The surface covered by this binder was mostly helical: a strip of aliphatic side chains bordered by lysines and an arginine, with a loop presenting an isoleucine at one end. It belonged to a phospholipase A2 domain-containing protein from Bacillales, and the 86-residue minibinder lay against it with its second and third helices. All structures and outcomes here were predicted by a model, and none was measured.

Target sequence: MGNYGKYCGKGNKGGTAIDDLDRACKAHDACFLGMFNVSEKNKKCNIAFVSKLLPIVQKTSITSYKGIYARGALKIFSKNT

Starting binder sequence: QQQNPIAKAEKERNKLEKKLDKEAGNEEVLITLFSIIVKLLAKAIEKLAKAAKTKKGKGEKEIDEEHKKIVKLFSKLVEKIIKKLQ

Predicted structure:
Amino acid sequence: MGNYGKYCGKGNKGGTAIDDLDRACKAHDACFLGMFNVSEKNKKCNIAFVSKLLPIVQKTSITSYKGIYARGALKIFSKNT
Amino acid sequence: QQQNPIAKAEKERNKLEKKLDKEAGNEEVLITLFSIIVKLLAKAIEKLAKAAKTKKGKGEKEIDEEHKKIVKLFSKLVEKIIKKLQ
């Protein structure tokens, strides 16, 4: 997947997250940095992230870049919940 | 035609809600139910997104509305699960 905002995708640009999707990505990044390992901790980070993605999916168009990104992230991260 | 996916989702939601009501005190069951629901949603969304790529205008809008109905059907159940996991 490509990038979205400051925190979604590869690389961390820092600064203020631009919206709710970017804030969800920032929180997910921080969750992973606090974990040294173990699939069970990765599951908890992904559960929290996916739960934040659902309302974003509800309020975004399936054709918008934000909506496409949110739905793609849901697909990827729901696999390890 | 479009009622088939929604009717199937309603049946599955009811089944999962009964299981949640029966076993709400079991964290492993809660996590399993969350995973089942979000994997079902992700699969349904992917299928509808692919269909939307081959359609324009009204077909695309109808697909957008359909997948959001499916997401909405499960949103209340997901919220209940997340609250119990906290």

Each mutant was made from the template, meaning the best design up to that point, which at first was the starting binder.

The first mutant was S35F/K72G. Binder S35 had hydrogen-bonded to target T81, and K72 had made a backbone hydrogen bond to target Q58. For this variant we'd expect binding on par with the template's, and the template was kept. The phenylalanine spread over target N46, I47, S78, K79 and N80, while G72 only grazed target Q58 and binder F34 lost target S51 and T81. Gains and losses may have cancelled.

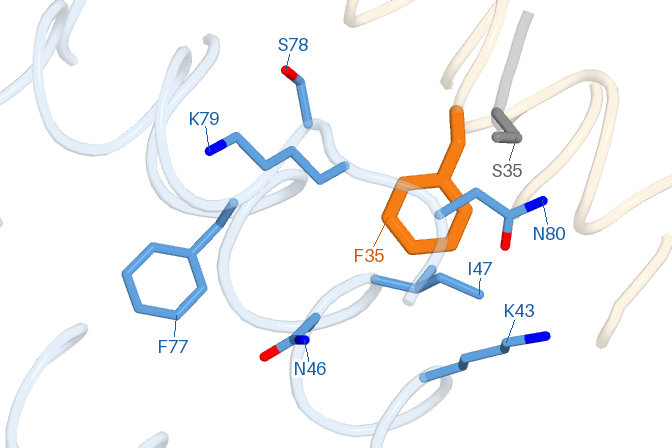
S35F beside target N46, I47 and S78 to N80, with the old side chain gray, the new one orange and target residues blue. The close-ups each come from a single predicted structure, whose polar contacts are dashed; only those that persist from model to model count as bonds in the text.

In I45V/E60D, the original isoleucine had rested against target R71 and the glutamate against target T63. Placed in the template, the pair seemed highly unfavorable to predicted binding. V45 still met target R71, but D60 had no stable partner, and binder D64 lost its hydrogen bond to the backbone of target I62. Each replacement removed a carbon, so reduced reach was a plausible cause, at either position or both.

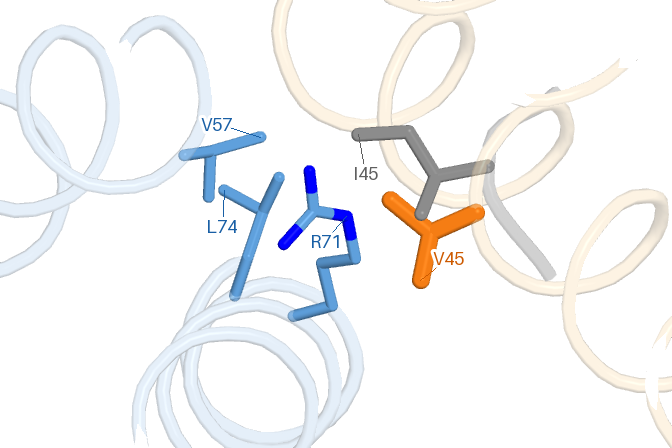
I45V with target V57, R71 and L74.

S35L/E60L put leucines in place of the serine bonded to target T81 and the glutamate touching target T63. Our model suggested that this hindered recognition of the target. L35 stayed against target T81 without the hydrogen bond, and L60 merely brushed target I62 and T63. Since the serine had been given up without net cost in S35F/K72G, suspicion fell somewhat more on position 60.

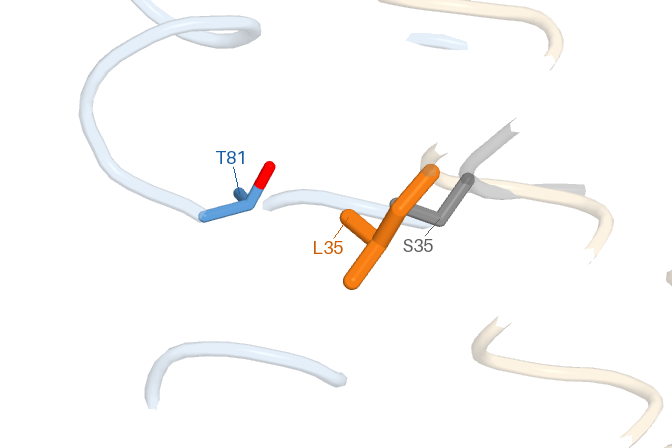
S35L next to target T81.

I45Y/K68H changed the isoleucine at target R71 together with a lysine that had hydrogen-bonded to target Q58 and the T60 backbone, close to the like charge of R71. Here we'd expect far weaker binding than the template's. Y45 reached target I62 and R71, and H68 kept hydrogen bonds to target Q58 and T60, but binder L41 came away from target L54. A bulky ring may have shifted the helices enough to spoil packing elsewhere.

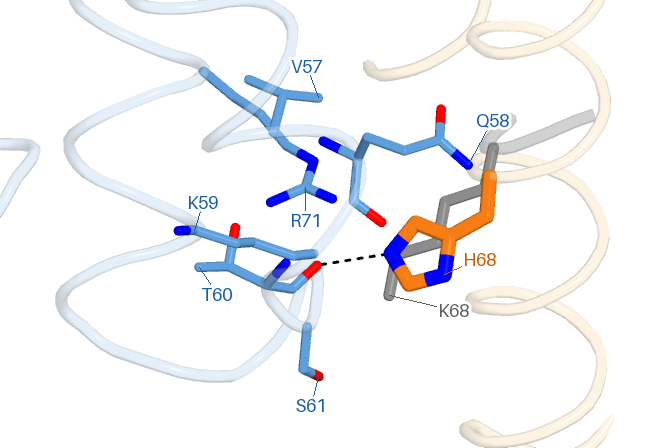
K68H with target V57 to S61 and R71.

F34H/K68H paired the same lysine replacement with one at F34, which had covered target I47, V50, S51 and T81. In the prediction, this combination appeared very unfavorable to binding. H34 touched target I47 and hydrogen-bonded to S51, giving up the rest, while H68 again bonded to the target backbone. K68H was common to this mutant and the previous one, which made it a suspect, although it was never tried alone.

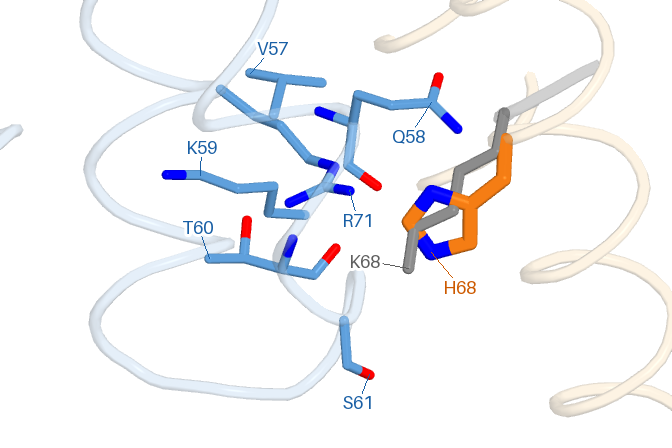
K68H near target Q58, T60 and R71.

Next came L41I/A49I/E60M/D64P. L41 had contacted target L54, A49 had skimmed target I62, E60 had met target T63, and D64 had hydrogen-bonded to the target I62 backbone. The model indicated poorer recognition. I41 retained target L54 and I49 gained target I62, but M60 and P64 held nothing steadily, and binder H67 lost its bond to target R71. Proline cannot reproduce the aspartate's side-chain hydrogen bond and tends to distort helices, so it probably contributed.

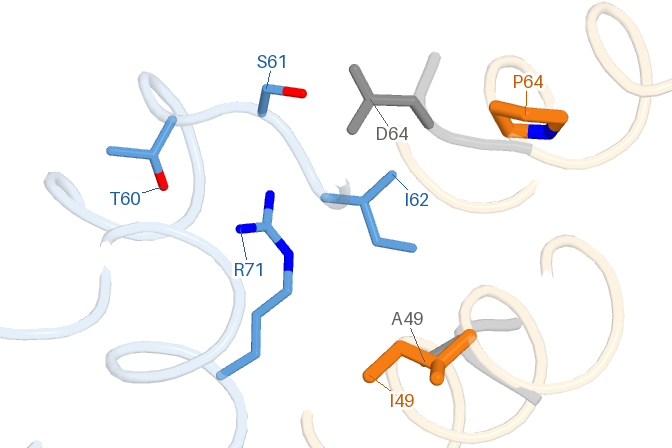
D64P and A49I with target T60, S61, I62 and R71.

E27K/F34G/H67S/V71A removed the F34 ring from the patch around target I47 and the H67 ring from target I62 and R71. E27 had only marginal contact with target K44, as had V71 with target L54, V57 and Q58. We'd expect this mutant to bind more strongly, and it became the template. K27 was free of the target and G34 nearly so, yet S67 kept the hydrogen bond to target R71 and A71 settled on target V57. Binder I31 gained target K43, while S35 and V38 formed new hydrogen bonds with target T81 and S78, respectively. Smaller side chains perhaps let the helices seat more closely, though no single replacement could take the credit.

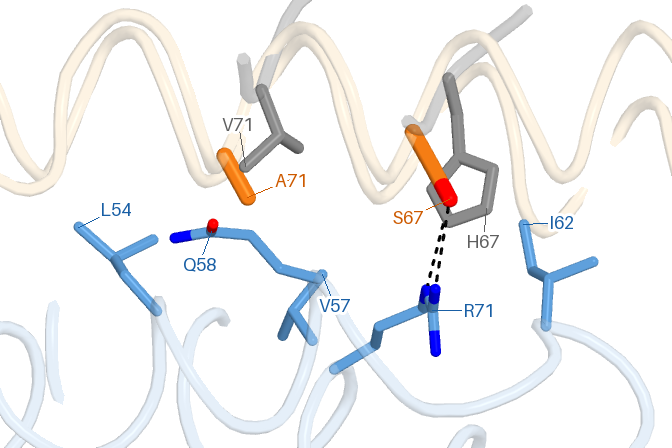
H67S and V71A with target L54, V57, Q58, I62 and R71.

I31K/A71K introduced lysines where I31 had lain against target E40 and K43, and A71 against target V57. In the new template, they seemed severely unfavorable to predicted binding. The model could not place the binder reliably, so there were no new contacts to read. A long, charged side chain would presumably fit badly against target V57, and K31 may have been repelled by target K43.

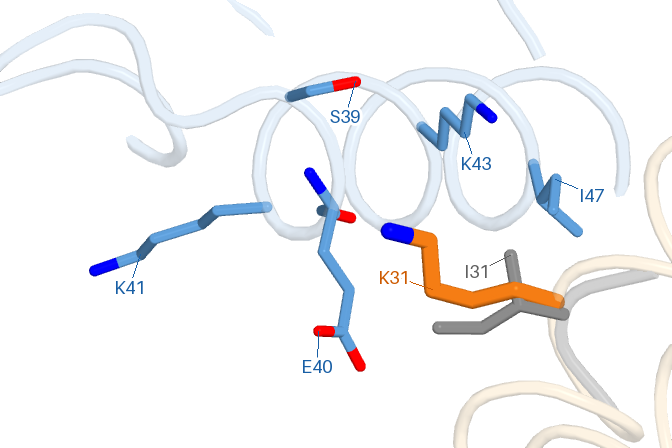
I31K laid onto the earlier design's pose, with target E40, K41, K43 and I47.

A52L/Q86Y enlarged an alanine touching target I62 and a terminal glutamine just within reach of target K44. Our model suggested essentially unchanged recognition, so neither was carried forward. L52 kept the same partner and Y86 lay against target K44, but binder L85 lost its backbone hydrogen bond to that lysine, and E46 its salt bridge to target K75. This looked like an even exchange.

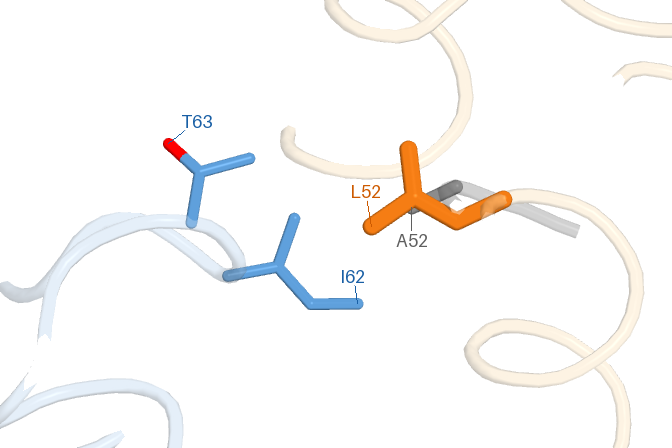
A52L beside target I62 and T63.

In A49I/L85Q, the alanine had scarcely met target I62, whereas the leucine had both leaned on target K44 and bonded to it through the backbone. The expected binding was much weaker than the template's. I49 made no firmer contact, Q85 let go of the target, and binder A52 lost target I62. The interface apparently loosened at both ends, perhaps partly because glutamine suits a lysine's aliphatic stem less well than leucine does.

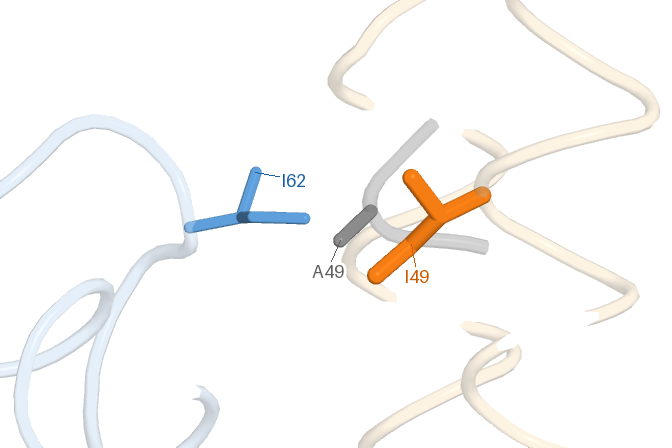
A49I with target I62.

G34D/E79S/I82S/Q86E replaced I82, which had sat on target I47 and A48, along with G34, E79 and Q86, which had lightly touched target I47, S51 and K44, respectively. The set seemed strongly unfavorable to modelled binding. No dependable arrangement of the complex emerged. Bringing a carboxylate toward target I47 while removing its hydrophobic partner was a likely problem, but there were no contacts to confirm it.

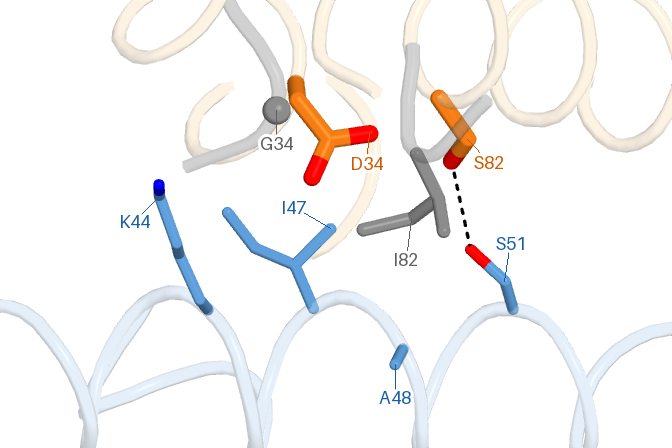
I82S and G34D with target K44, I47, A48 and S51.

A49M/V78L lengthened the alanine at the fringe of target I62 and a valine lying on target S51 and L54. The model suggested enhanced recognition, and both replacements entered the template. M49 reached target I62 and R71, L78 contacted target V50 and S51, and binder V38 picked up target I47. Binder I45 lost target L74, and E46 its salt bridge. The added nonpolar reach probably outweighed those losses, with flexible methionine finding an arginine contact that isoleucine at 49 had not made.

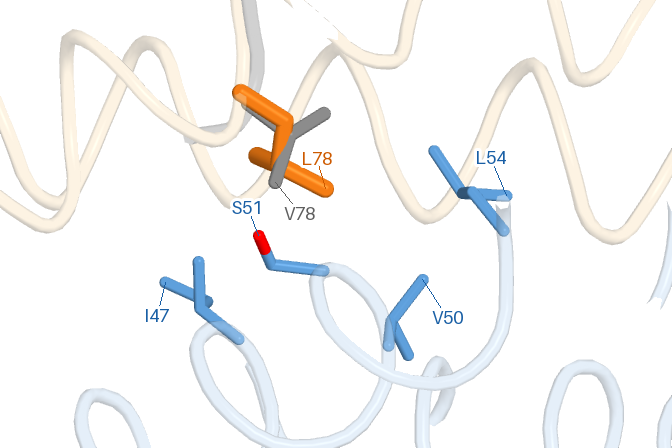
V78L among target I47, V50, S51 and L54.

I31K/G34V/V38A/A71V followed. V38 had been surrounded by target I47, V50, S78 and T81; I31 had touched target K43, A71 target V57, and G34, faintly, target I47. We'd expect binding far below the template's. K31 had no lasting partner and A38 kept only target S78. The new valines did make contacts, V34 with target I47 and V71 with target L54, V57 and Q58, but binder S75 and L78 lost their packing. Bulk at 34 and 71 may have propped the helices away while A38 left a gap.

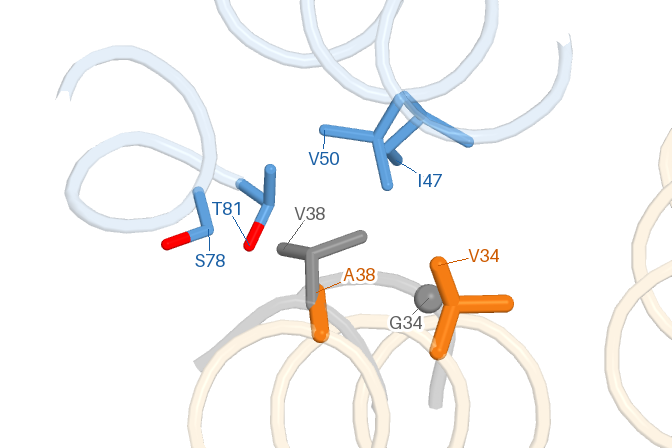
V38A and G34V with target I47, V50, S78 and T81.

In I31T/S35A/D64N/K68M, I31 had contacted target K43, S35 had hydrogen-bonded to target T81, and K68 had lain along target Q58. D64 by now had a salt bridge to target R71 besides its bond to the I62 backbone. These replacements seemed unfavorable to predicted binding. N64 kept that backbone bond and M68 touched target Q58 and T60, but the salt bridge and the serine's bonds were gone, and T31 only skirted target K44 and I47. Losing those polar interactions was a reasonable explanation, although binder L85 also left target K44.

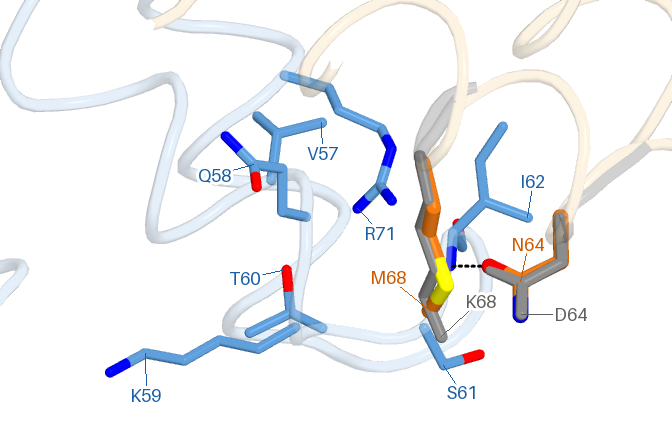
K68M and D64N with target V57 to I62 and R71.

I63A/A71I/F74H/Q86P changed the alanine on target V57, together with I63, F74 and Q86, which had glancing contacts with target I62, L54 and K44, respectively. Our model pointed to impaired recognition. A63 and H74 were disengaged, and I71 gave up target V57 for a slight touch on L54 and Q58, although P86 made a backbone hydrogen bond to target K44. The result was again consistent with limited room at binder position 71.

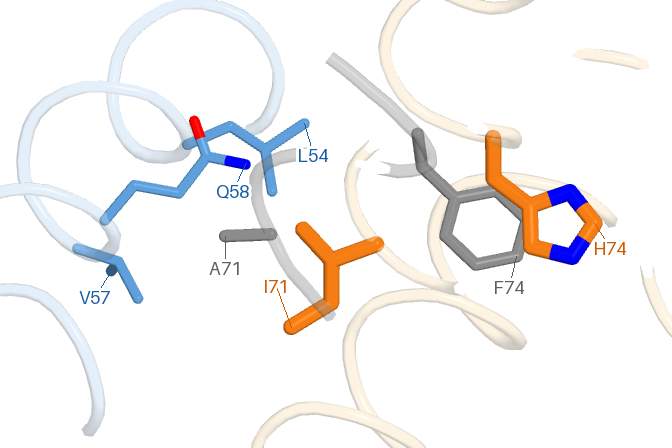
A71I and F74H with target L54, V57 and Q58.

L48I/D64R altered a leucine at the edge of target I62 and the aspartate that engaged target I62 and R71. For this mutant we'd expect much weaker binding than the template's. I48 made no persistent contact, R64 sat near the like charge of target R71, and distant binder V38 lost target I47 and S78. Turning a salt bridge into a repulsion probably displaced the binder.

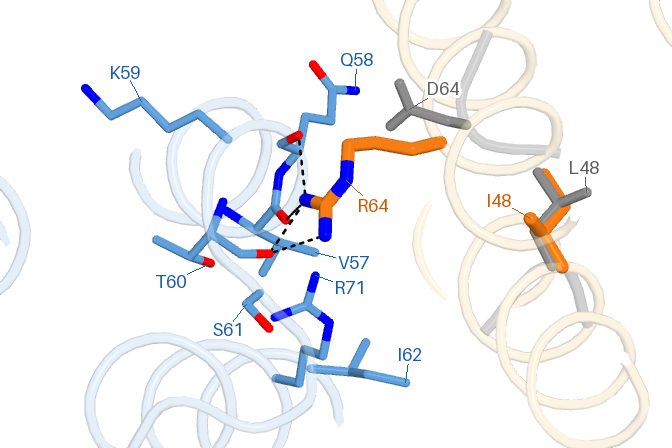
D64R and L48I, with the old binder laid onto the new pose beside target V57 to I62 and R71.

L16I/E46D involved a first-helix leucine with no regular target contact and a glutamate resting against target K75. The pair seemed inconsequential for predicted binding, and the template stood. I16 remained out of contact, D46 formed a salt bridge with target K75, and binder I45 and M49 gained target L74 and I68, respectively. The contacts did not explain why these additions brought no benefit.

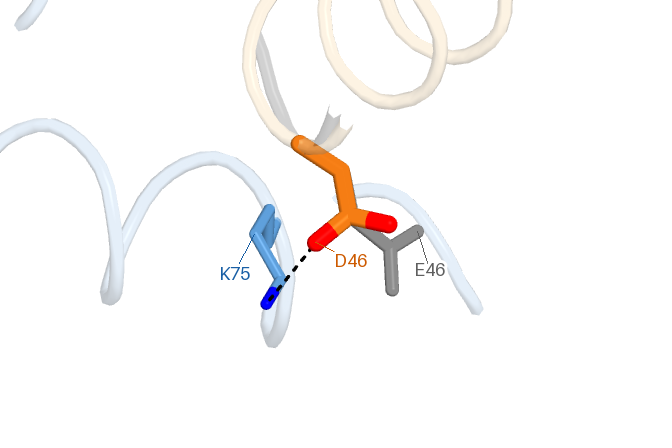
E46D beside target K75.

The best design was therefore the starting binder with E27K/F34G/A49M/H67S/V71A/V78L. It was predicted to bind far better than the start, and its interface was modelled with confidence.

Final binder sequence: QQQNPIAKAEKERNKLEKKLDKEAGNKEVLITLGSIIVKLLAKAIEKLMKAAKTKKGKGEKEIDEESKKIAKLFSKLLEKIIKKLQ

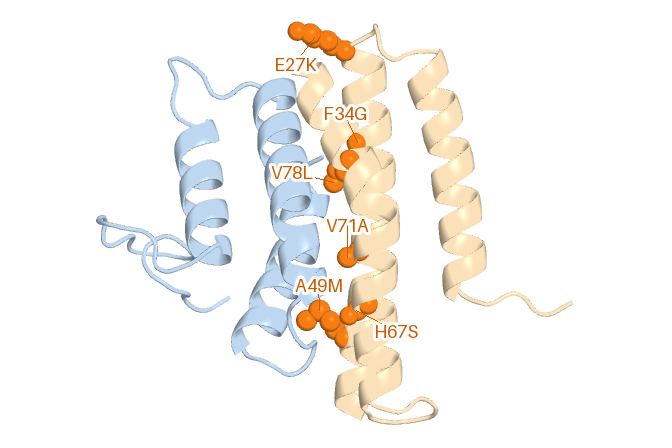
The final complex, with the target pale blue, the binder pale orange and side chains that differ from the start as orange spheres.

For this target, the predictions favored an aliphatic binder face: V38 against target I47 and V50, L41 against target L54, L78 against target V50 and S51, and I82 against target I47 and A48. At one end, binder I31 and L85 lay along target K43 and K44; at the other, binder I45 and M49 met target R71, with the methionine also covering target I62. Among these, the favored designs had small residues, namely glycine at binder position 34, serine at 67 and alanine at 71. The preferred polar arrangement had binder D64 engaging both the target I62 backbone and R71, S67 bonded to the same arginine, S35 bonded to target T81, E60 reaching target T63 and K68 alongside target Q58.

Because replacements always came in groups, these preferences remained inferences. With that caution, the predictions argued against bulk or charge at binder positions 34 and 71, against shrinking V38 or making 31, 82 and 85 polar, and against replacing I45, E60, K68 or D64, particularly with a positive charge facing target R71. They favored side chains sized to let both helices seat together, since extra contacts in one place were often offset by losses in another.